Researcher: The target is a polyketide cyclase from Caldilineaceae.

Target sequence: MTAPRFSVEATIQIHAATGAVWEKFRQVADWPRWNPEIVSARWLQGPPWEEDSVLELRHRSLFGRVVTTTAVIRMAASQDISSKTVVWESQGAGMVAVHTAQFSDNLGGCRLYARHTYHGWPALLLALLRGRQEAKLRQAMAALKAYVEQR

Starting minibinder: SSDAEKAYIRYVFKLRERLRDVDDDDDDDRRRRRDDDDGLSARERVIIAYMRRFLRRNPDDPELRRVIYYFL

Computed backbone of the complex, before any changes:
Amino acid sequence: MTAPRFSVEATIQIHAATGAVWEKFRQVADWPRWNPEIVSARWLQGPPWEEDSVLELRHRSLFGRVVTTTAVIRMAASQDISSKTVVWESQGAGMVAVHTAQFSDNLGGCRLYARHTYHGWPALLLALLRGRQEAKLRQAMAALKAYVEQR
Amino acid sequence: SSDAEKAYIRYVFKLRERLRDVDDDDDDDRRRRRDDDDGLSARERVIIAYMRRFLRRNPDDPELRRVIYYFL
């Protein structure tokens, strides 16, 4: 009936204030400094982290090939001083990929929730690779944690 | 949906069957743990091999090529 869907998600605790985590994460040009899967990231159109702004990512695919994608910011909302939610979406290769990151205050630090959702018939292949997809998500989140907590 | 989409879906279902056989063999060889040089599991090597074979057998289908290249 509808297009296939596949998603992975994870949550971690970062021992730093939510604002400090967000300030490092929002600097997309710095993503390669902590995330080994990102070769470069830059804004192509619009102000950083505003709805409809366009981000270019050069990143490693699931098996290491460097690919270039563009993503549109669909949401960058602060519900209050203690939380920030961002959503960005890319399209290509018969799929739509939607990425969510939510930063919120938790127990004197920051809870980071992240999710990648893929829509389209190629998502059937990604479902066969769930373990690798989950591992890459957790590794990127752990890398951000290490990056933020060491400074 | 296109003919490329239908072919891909059939291909994924065949691959799922093949992976069942690989998962059974992998349980028997669990001791070997570490495949050489690139950290790929036996399951992942089968997936990559099938994707490459699919590209060779469908060289004139640009939509399928784009999809497979996205993963490789």

All structures and binding outcomes here are computed, and none is measured.

What does L64E, in the binder's third helix, do?

Modeller: It is predicted to impair binding. Leu64 only grazes the target's Trp121, and with glutamate there the binder has no reliable placement. A charge may be unwelcome beside that aromatic ring. The starting design remains the baseline.

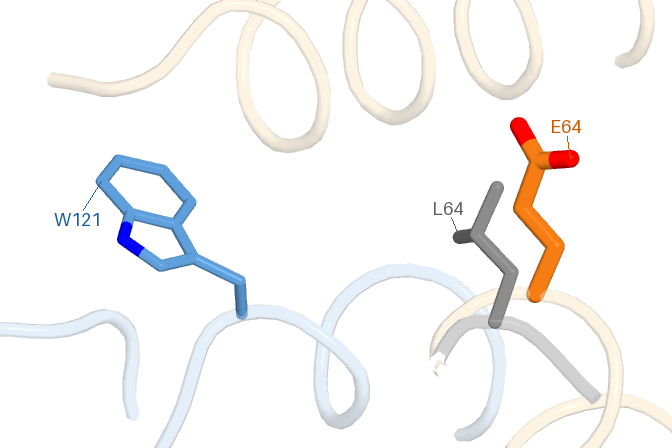
L64E beside target Trp121, with the old side chain gray, the new one orange and the target blue. The close-ups each come from a single predicted structure, whose polar contacts are dashed; the text follows the consensus of the predictions, so the two can differ.

Researcher: And Y70F, further along that helix?

Modeller: The change is predicted to be neutral and is not kept. Tyr70 rests against target Ala93 and Met95, while phenylalanine retains only Ala93. Elsewhere, binder Val12 gains contact with target Leu128. The hydroxyl seems dispensable here.

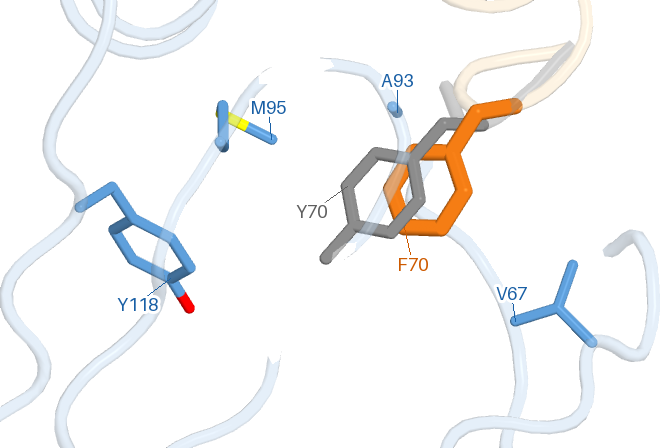
Y70F with target Val67, Ala93, Met95 and Tyr118.

Researcher: What about R43D in the second helix?

Modeller: The modelled interaction gets weaker. Arg43 hydrogen-bonds to the backbone of target Leu128, whereas the variant cannot be placed with confidence. Aspartate is shorter, oppositely charged and unable to donate that bond, and any of these could matter.

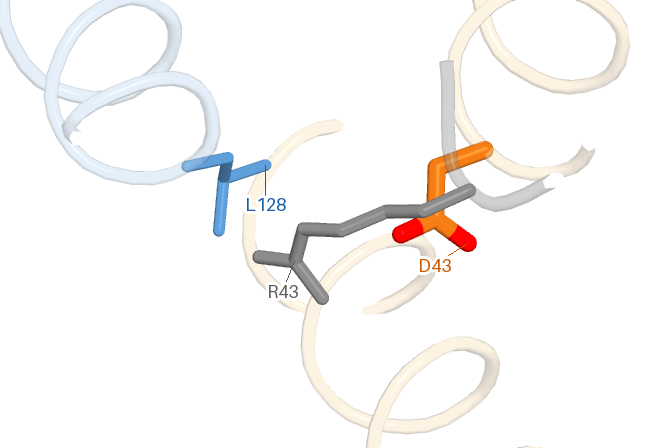
R43D near target Leu128, with the variant laid onto the earlier design's pose.

Researcher: How does I9L fare in the first helix?

Modeller: That variant is less likely to bind, by the model. Ile9 lies against target Leu124, and leucine leaves the binding arrangement uncertain. Since the two are similar in size and hydrophobicity, the position of the branch may matter.

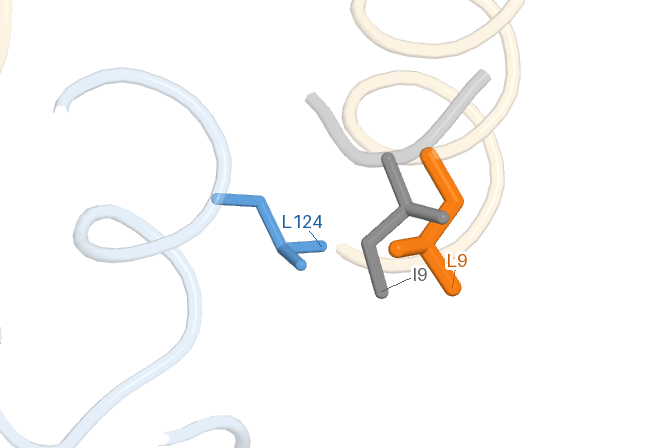
I9L beside target Leu124.

Researcher: What happens with R43K?

Modeller: Predicted binding is about the same, so the baseline keeps arginine. Lysine loses the hydrogen bond to target Leu128 and finds no lasting partner. That bond therefore looks expendable, and the long, positively charged side chain the two share may count for more.

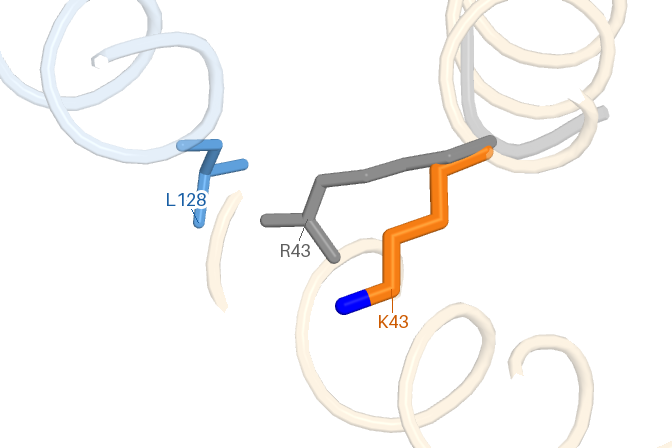
R43K near target Leu128.

Researcher: And Y8I in the first helix, together with R43W?

Modeller: The pair is predicted to be deleterious. In the baseline, Tyr8 contacts target Trp121 and Pro122 and hydrogen-bonds to the latter's backbone, while Arg43 bonds to target Leu128. The variant yields no trustworthy complex. Losing either the ring or the charge could be responsible.

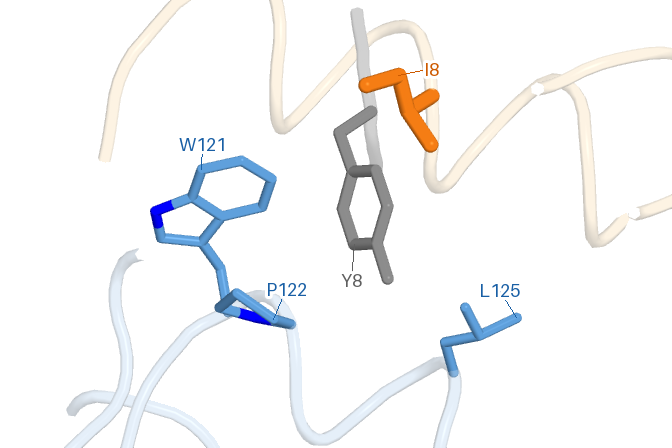
Y8I with target Trp121, Pro122 and Leu125, the variant laid onto the earlier design's pose.

Researcher: What about E44W in the second helix with V67F in the third?

Modeller: This variant is predicted to bind more weakly. Glu44 forms a salt bridge with target Arg132 and touches target Phe63, while binder Val67 nestles among the target's Ala93, Trp121 and Pro122. The new contacts are unresolved. Tryptophan cannot make the salt bridge and phenylalanine may crowd its site, but their effects cannot be separated.

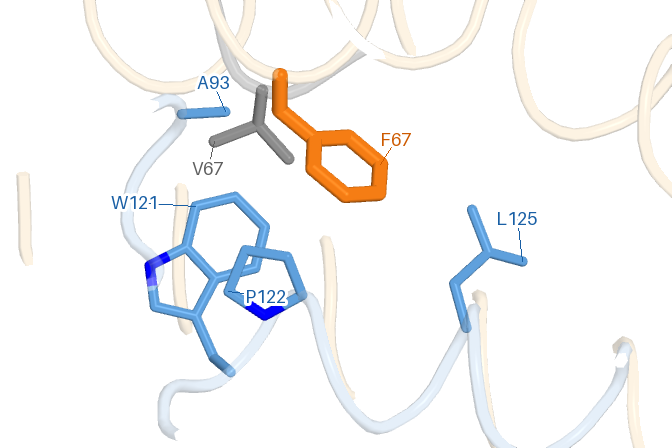
V67F with target Ala93, Trp121, Pro122 and Leu125.

Researcher: What does Y8F do?

Modeller: The modelled interaction gets stronger, and this becomes the baseline. Phenylalanine gives up the hydrogen bond to target Pro122 but still packs against it and Trp121, adding target Leu125. Binder Tyr70 also gains contact with the target's Val67. The nonpolar patch around the new ring plausibly suits it better without a hydroxyl.

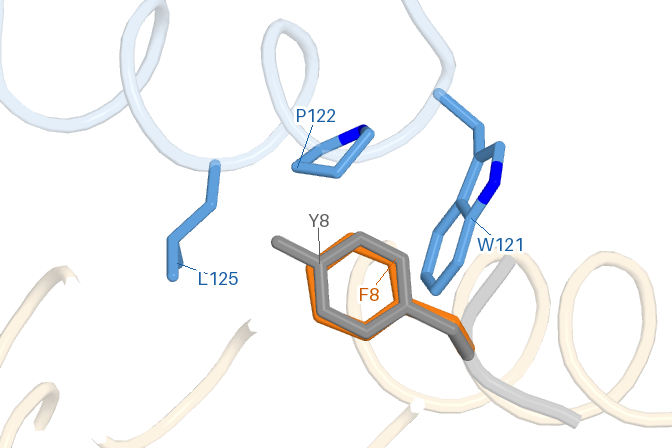
Y8F with target Trp121, Pro122 and Leu125.

Researcher: And F71L, at the end of the third helix?

Modeller: It is predicted to improve binding and is carried forward. Leucine keeps the ring's contacts with target Pro122, Leu125 and Leu126 and adds Met95. The backbone hydrogen bond to target Ser61 passes from this position to binder Leu72. Binder Ile9 also reaches target Trp121, and binder Tyr70 reaches target Thr69. A smaller side chain may let the helix end settle more snugly.

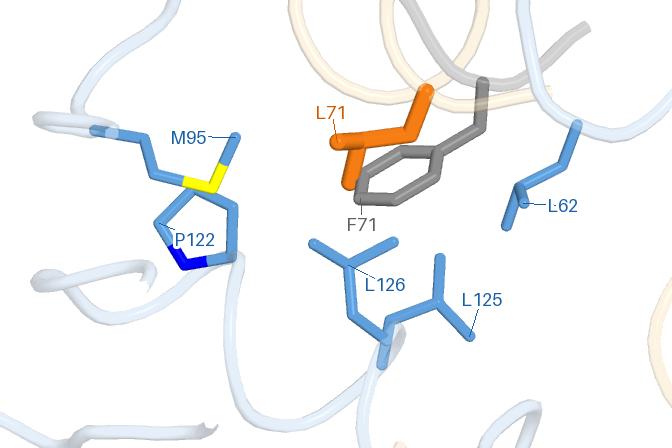
F71L among target Leu62, Met95, Pro122, Leu125 and Leu126.

Researcher: How do the neighbouring changes R66A and V67Y fare together?

Modeller: They make the design far less likely to bind, by the model. Position 66 only brushes target Ala93 either way. Tyrosine at 67 keeps valine's contacts with target Ala93 and Pro122 but loses Trp121. Binder Ile9, Glu63 and Tyr70 also part from target Leu124, Trp121 and Val67, respectively, suggesting a wider disturbance.

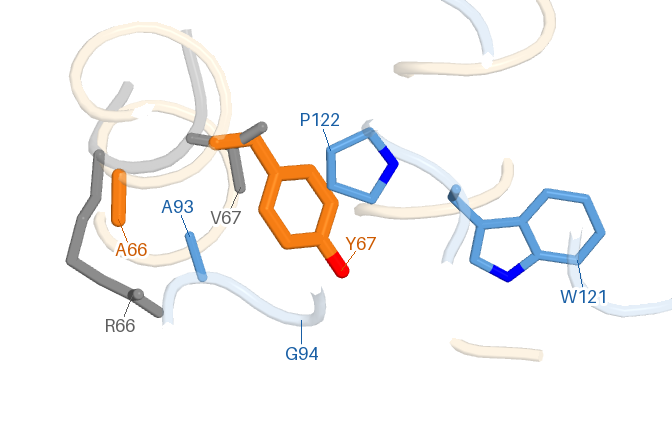
V67Y and R66A with target Ala93, Gly94, Trp121 and Pro122.

Researcher: And R66A alone?

Modeller: It is neutral in the prediction and is not retained. Alanine, like arginine, makes only glancing contact with target Ala93. This points to V67Y as the damaging half of the pair, probably because a large ring fits poorly where valine sits.

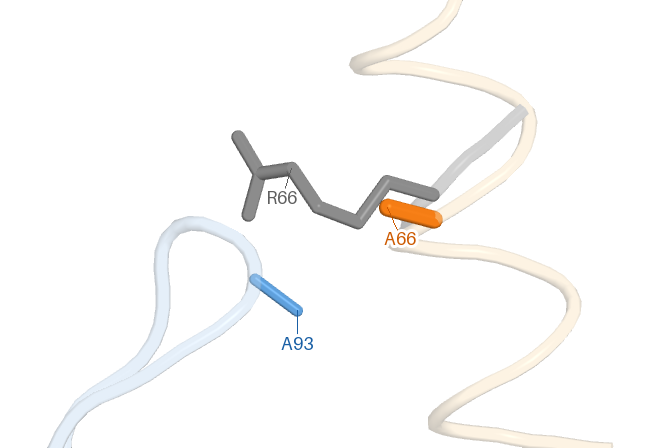
R66A beside target Ala93.

Researcher: What about Y50R in the second helix, combined with Y70F?

Modeller: The variant is predicted to bind more tightly, and both changes join the baseline. Neither residue at position 50 holds a consistent target contact. Phe70 loses tyrosine's hydrogen bond to the backbone of target Thr68, keeps target Val67, Thr69 and Ala93, and adds Met95. Binder Leu72 gains a backbone hydrogen bond with target Phe63. Better nonpolar packing is plausible, but Y70F alone is neutral in the starting design, so neither change can take sole credit.

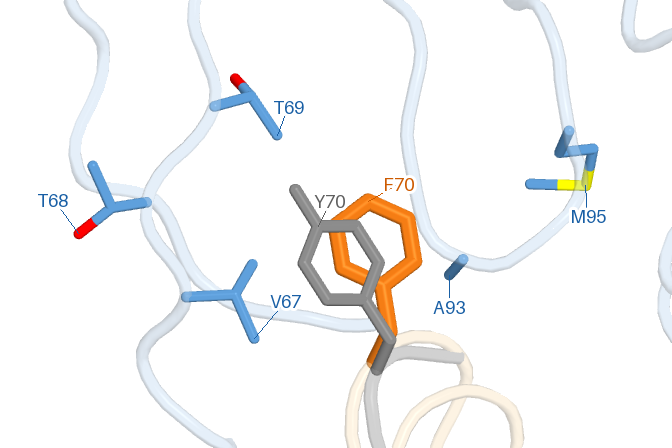
Y70F with target Val67, Thr68, Thr69, Ala93 and Met95.

Researcher: What comes of I48V in the second helix with L72F at the binder's tail?

Modeller: Together they are predicted to impair binding. Valine preserves the contact with target Phe63. Leu72, however, makes backbone hydrogen bonds to target Ser61 and Phe63 and packs against Phe63 and Leu125, whereas Phe72 merely skims target Ser61, Phe63 and Arg65. Binder Leu71 also loses target Met95 and Pro122. The ring may unseat the tail, though neither change is isolated.

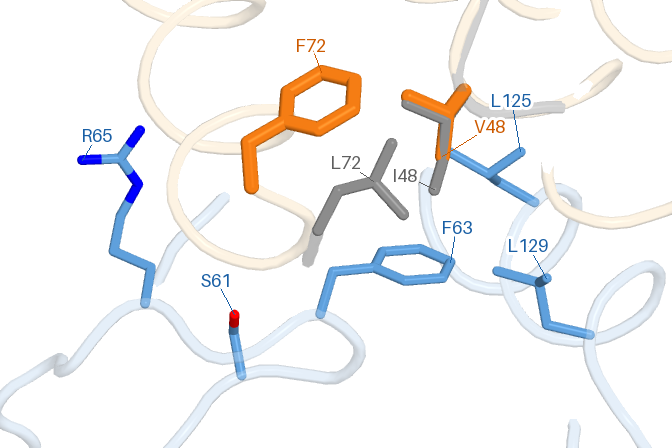
L72F and I48V with target Ser61, Phe63, Arg65, Leu125 and Leu129.

Researcher: And I48K with R66E?

Modeller: The modelled interaction is about as strong as before, and the baseline stands. Lys48 still lies against target Phe63, presumably through its hydrocarbon stem, and Glu66 meets target Ala93 more fully than arginine does. Binder Leu19 loses target Leu128, while binder Gly39 and Tyr69 lose backbone hydrogen bonds to target Arg132 and Arg65. Gains and losses may offset each other.

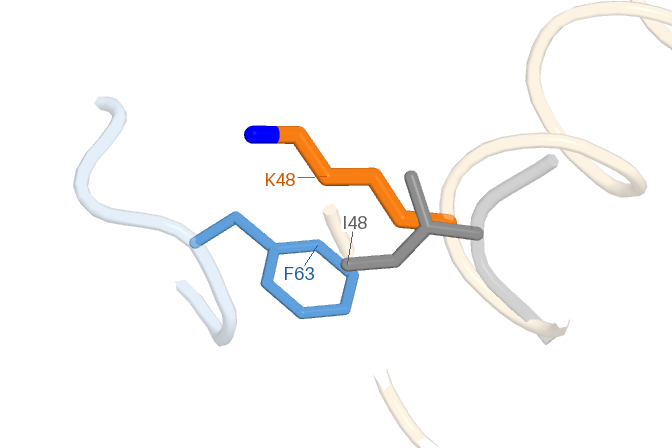
I48K beside target Phe63.

Researcher: What does I48P do?

Modeller: It is predicted to be strongly deleterious. Proline drops isoleucine's contact with target Phe63, and binder Leu40 loses that ring too. Binder Leu15 leaves target Leu128, and binder Gly39 no longer bonds to target Arg132. Proline lacks the amide hydrogen a helix relies on, so it probably distorts the second helix.

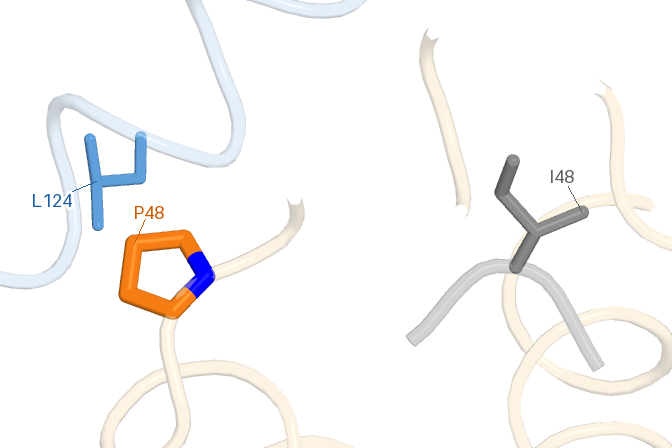
I48P with target Leu124, the old binder laid onto the new pose.

Researcher: How about R34S, in the loop between the first two helices?

Modeller: Predicted binding is essentially unchanged, and arginine stays. Neither side chain engages the target in a sustained way, which fits a position outside the interface.

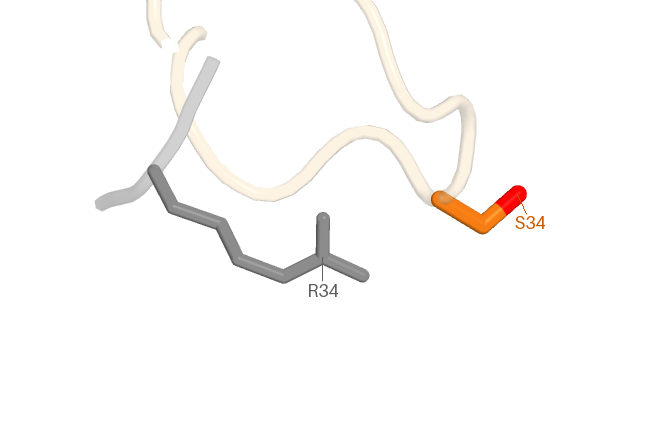
R34S with the old binder laid onto the new pose and no target residue close enough to draw.

Researcher: And F8M?

Modeller: The variant is predicted to bind much more weakly. Phe8 spans target Trp121, Pro122 and Leu125, but methionine holds only Trp121, and binder Leu72 also loses target Leu125. Hydrophobicity alone seems insufficient, as a flexible chain may not cover this patch the way a broad, rigid ring does.

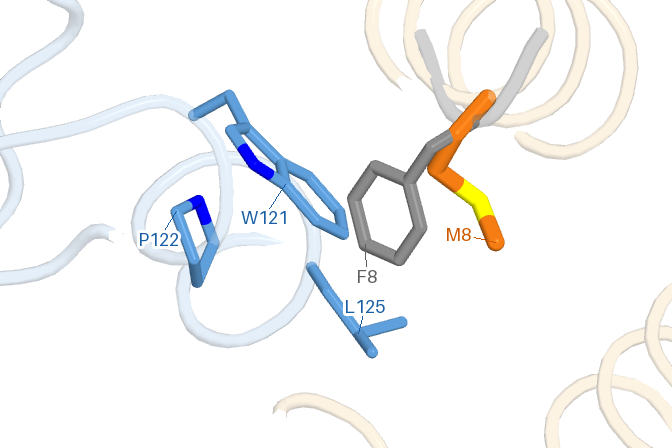
F8M with target Trp121, Pro122 and Leu125.

Researcher: What happens with R43I?

Modeller: The modelled interaction gets far weaker. Isoleucine loses the hydrogen bond to target Leu128 with no stable contact in its place, and the backbone bond between binder Leu72 and target Phe63 disappears. Lysine also lacks the Leu128 bond yet is tolerated in the starting design, so losing the positive charge or flexibility is a likelier cause. The contacts alone do not settle it.

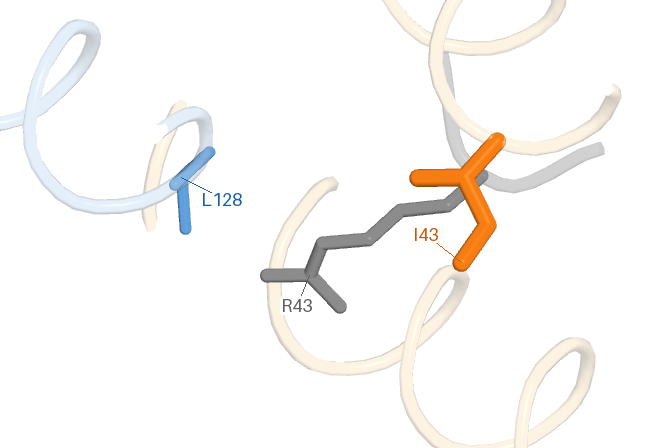
R43I near target Leu128.

Researcher: Which design comes out best overall?

Modeller: The one carrying Y8F, Y50R, Y70F and F71L. It is predicted to bind far more tightly than the start, with a confidently modelled interface.

Final sequence: SSDAEKAFIRYVFKLRERLRDVDDDDDDDRRRRRDDDDGLSARERVIIARMRRFLRRNPDDPELRRVIYFLL

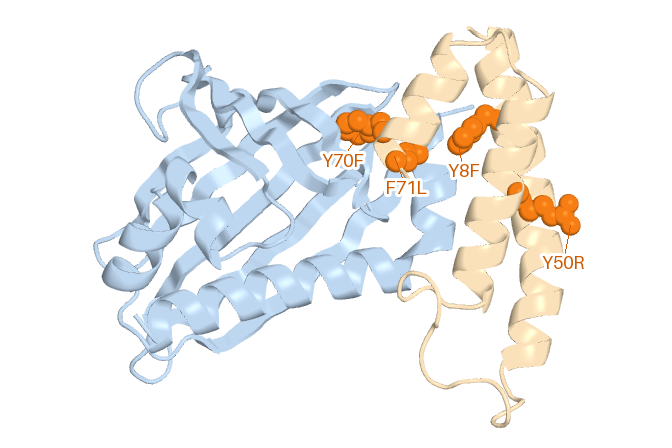
The final complex, with the target pale blue, the binder pale orange and side chains that differ from the start as orange spheres.

Researcher: So what does this target want from a binder?

Modeller: The predictions favor closely fitted nonpolar side chains along the target's helical stretch from Trp121 to Leu129. On the binder, that means an aromatic ring at 8, preferably phenylalanine, isoleucine at 9, leucine at 64, a compact valine at 67 and leucine at 71. A ring at 70 covers the neighbouring target strands. Binder Leu72 packs against target Phe63 and ties the tail down through backbone hydrogen bonds, while position 48 meets the same ring with isoleucine or, in a paired change, lysine.

Among polar residues, the predictions favor arginine or lysine at binder position 43. Binder Glu44 keeps its salt bridge to target Arg132, though its separate contribution is unknown. Positions 34 and 66 appear tolerant.

The changes to avoid, by the model, are methionine at 8, leucine at 9, aspartate or isoleucine at 43, proline at 48 and glutamate at 64. Bulky rings at 67 and 72 also look unfavorable, although that evidence comes from paired changes.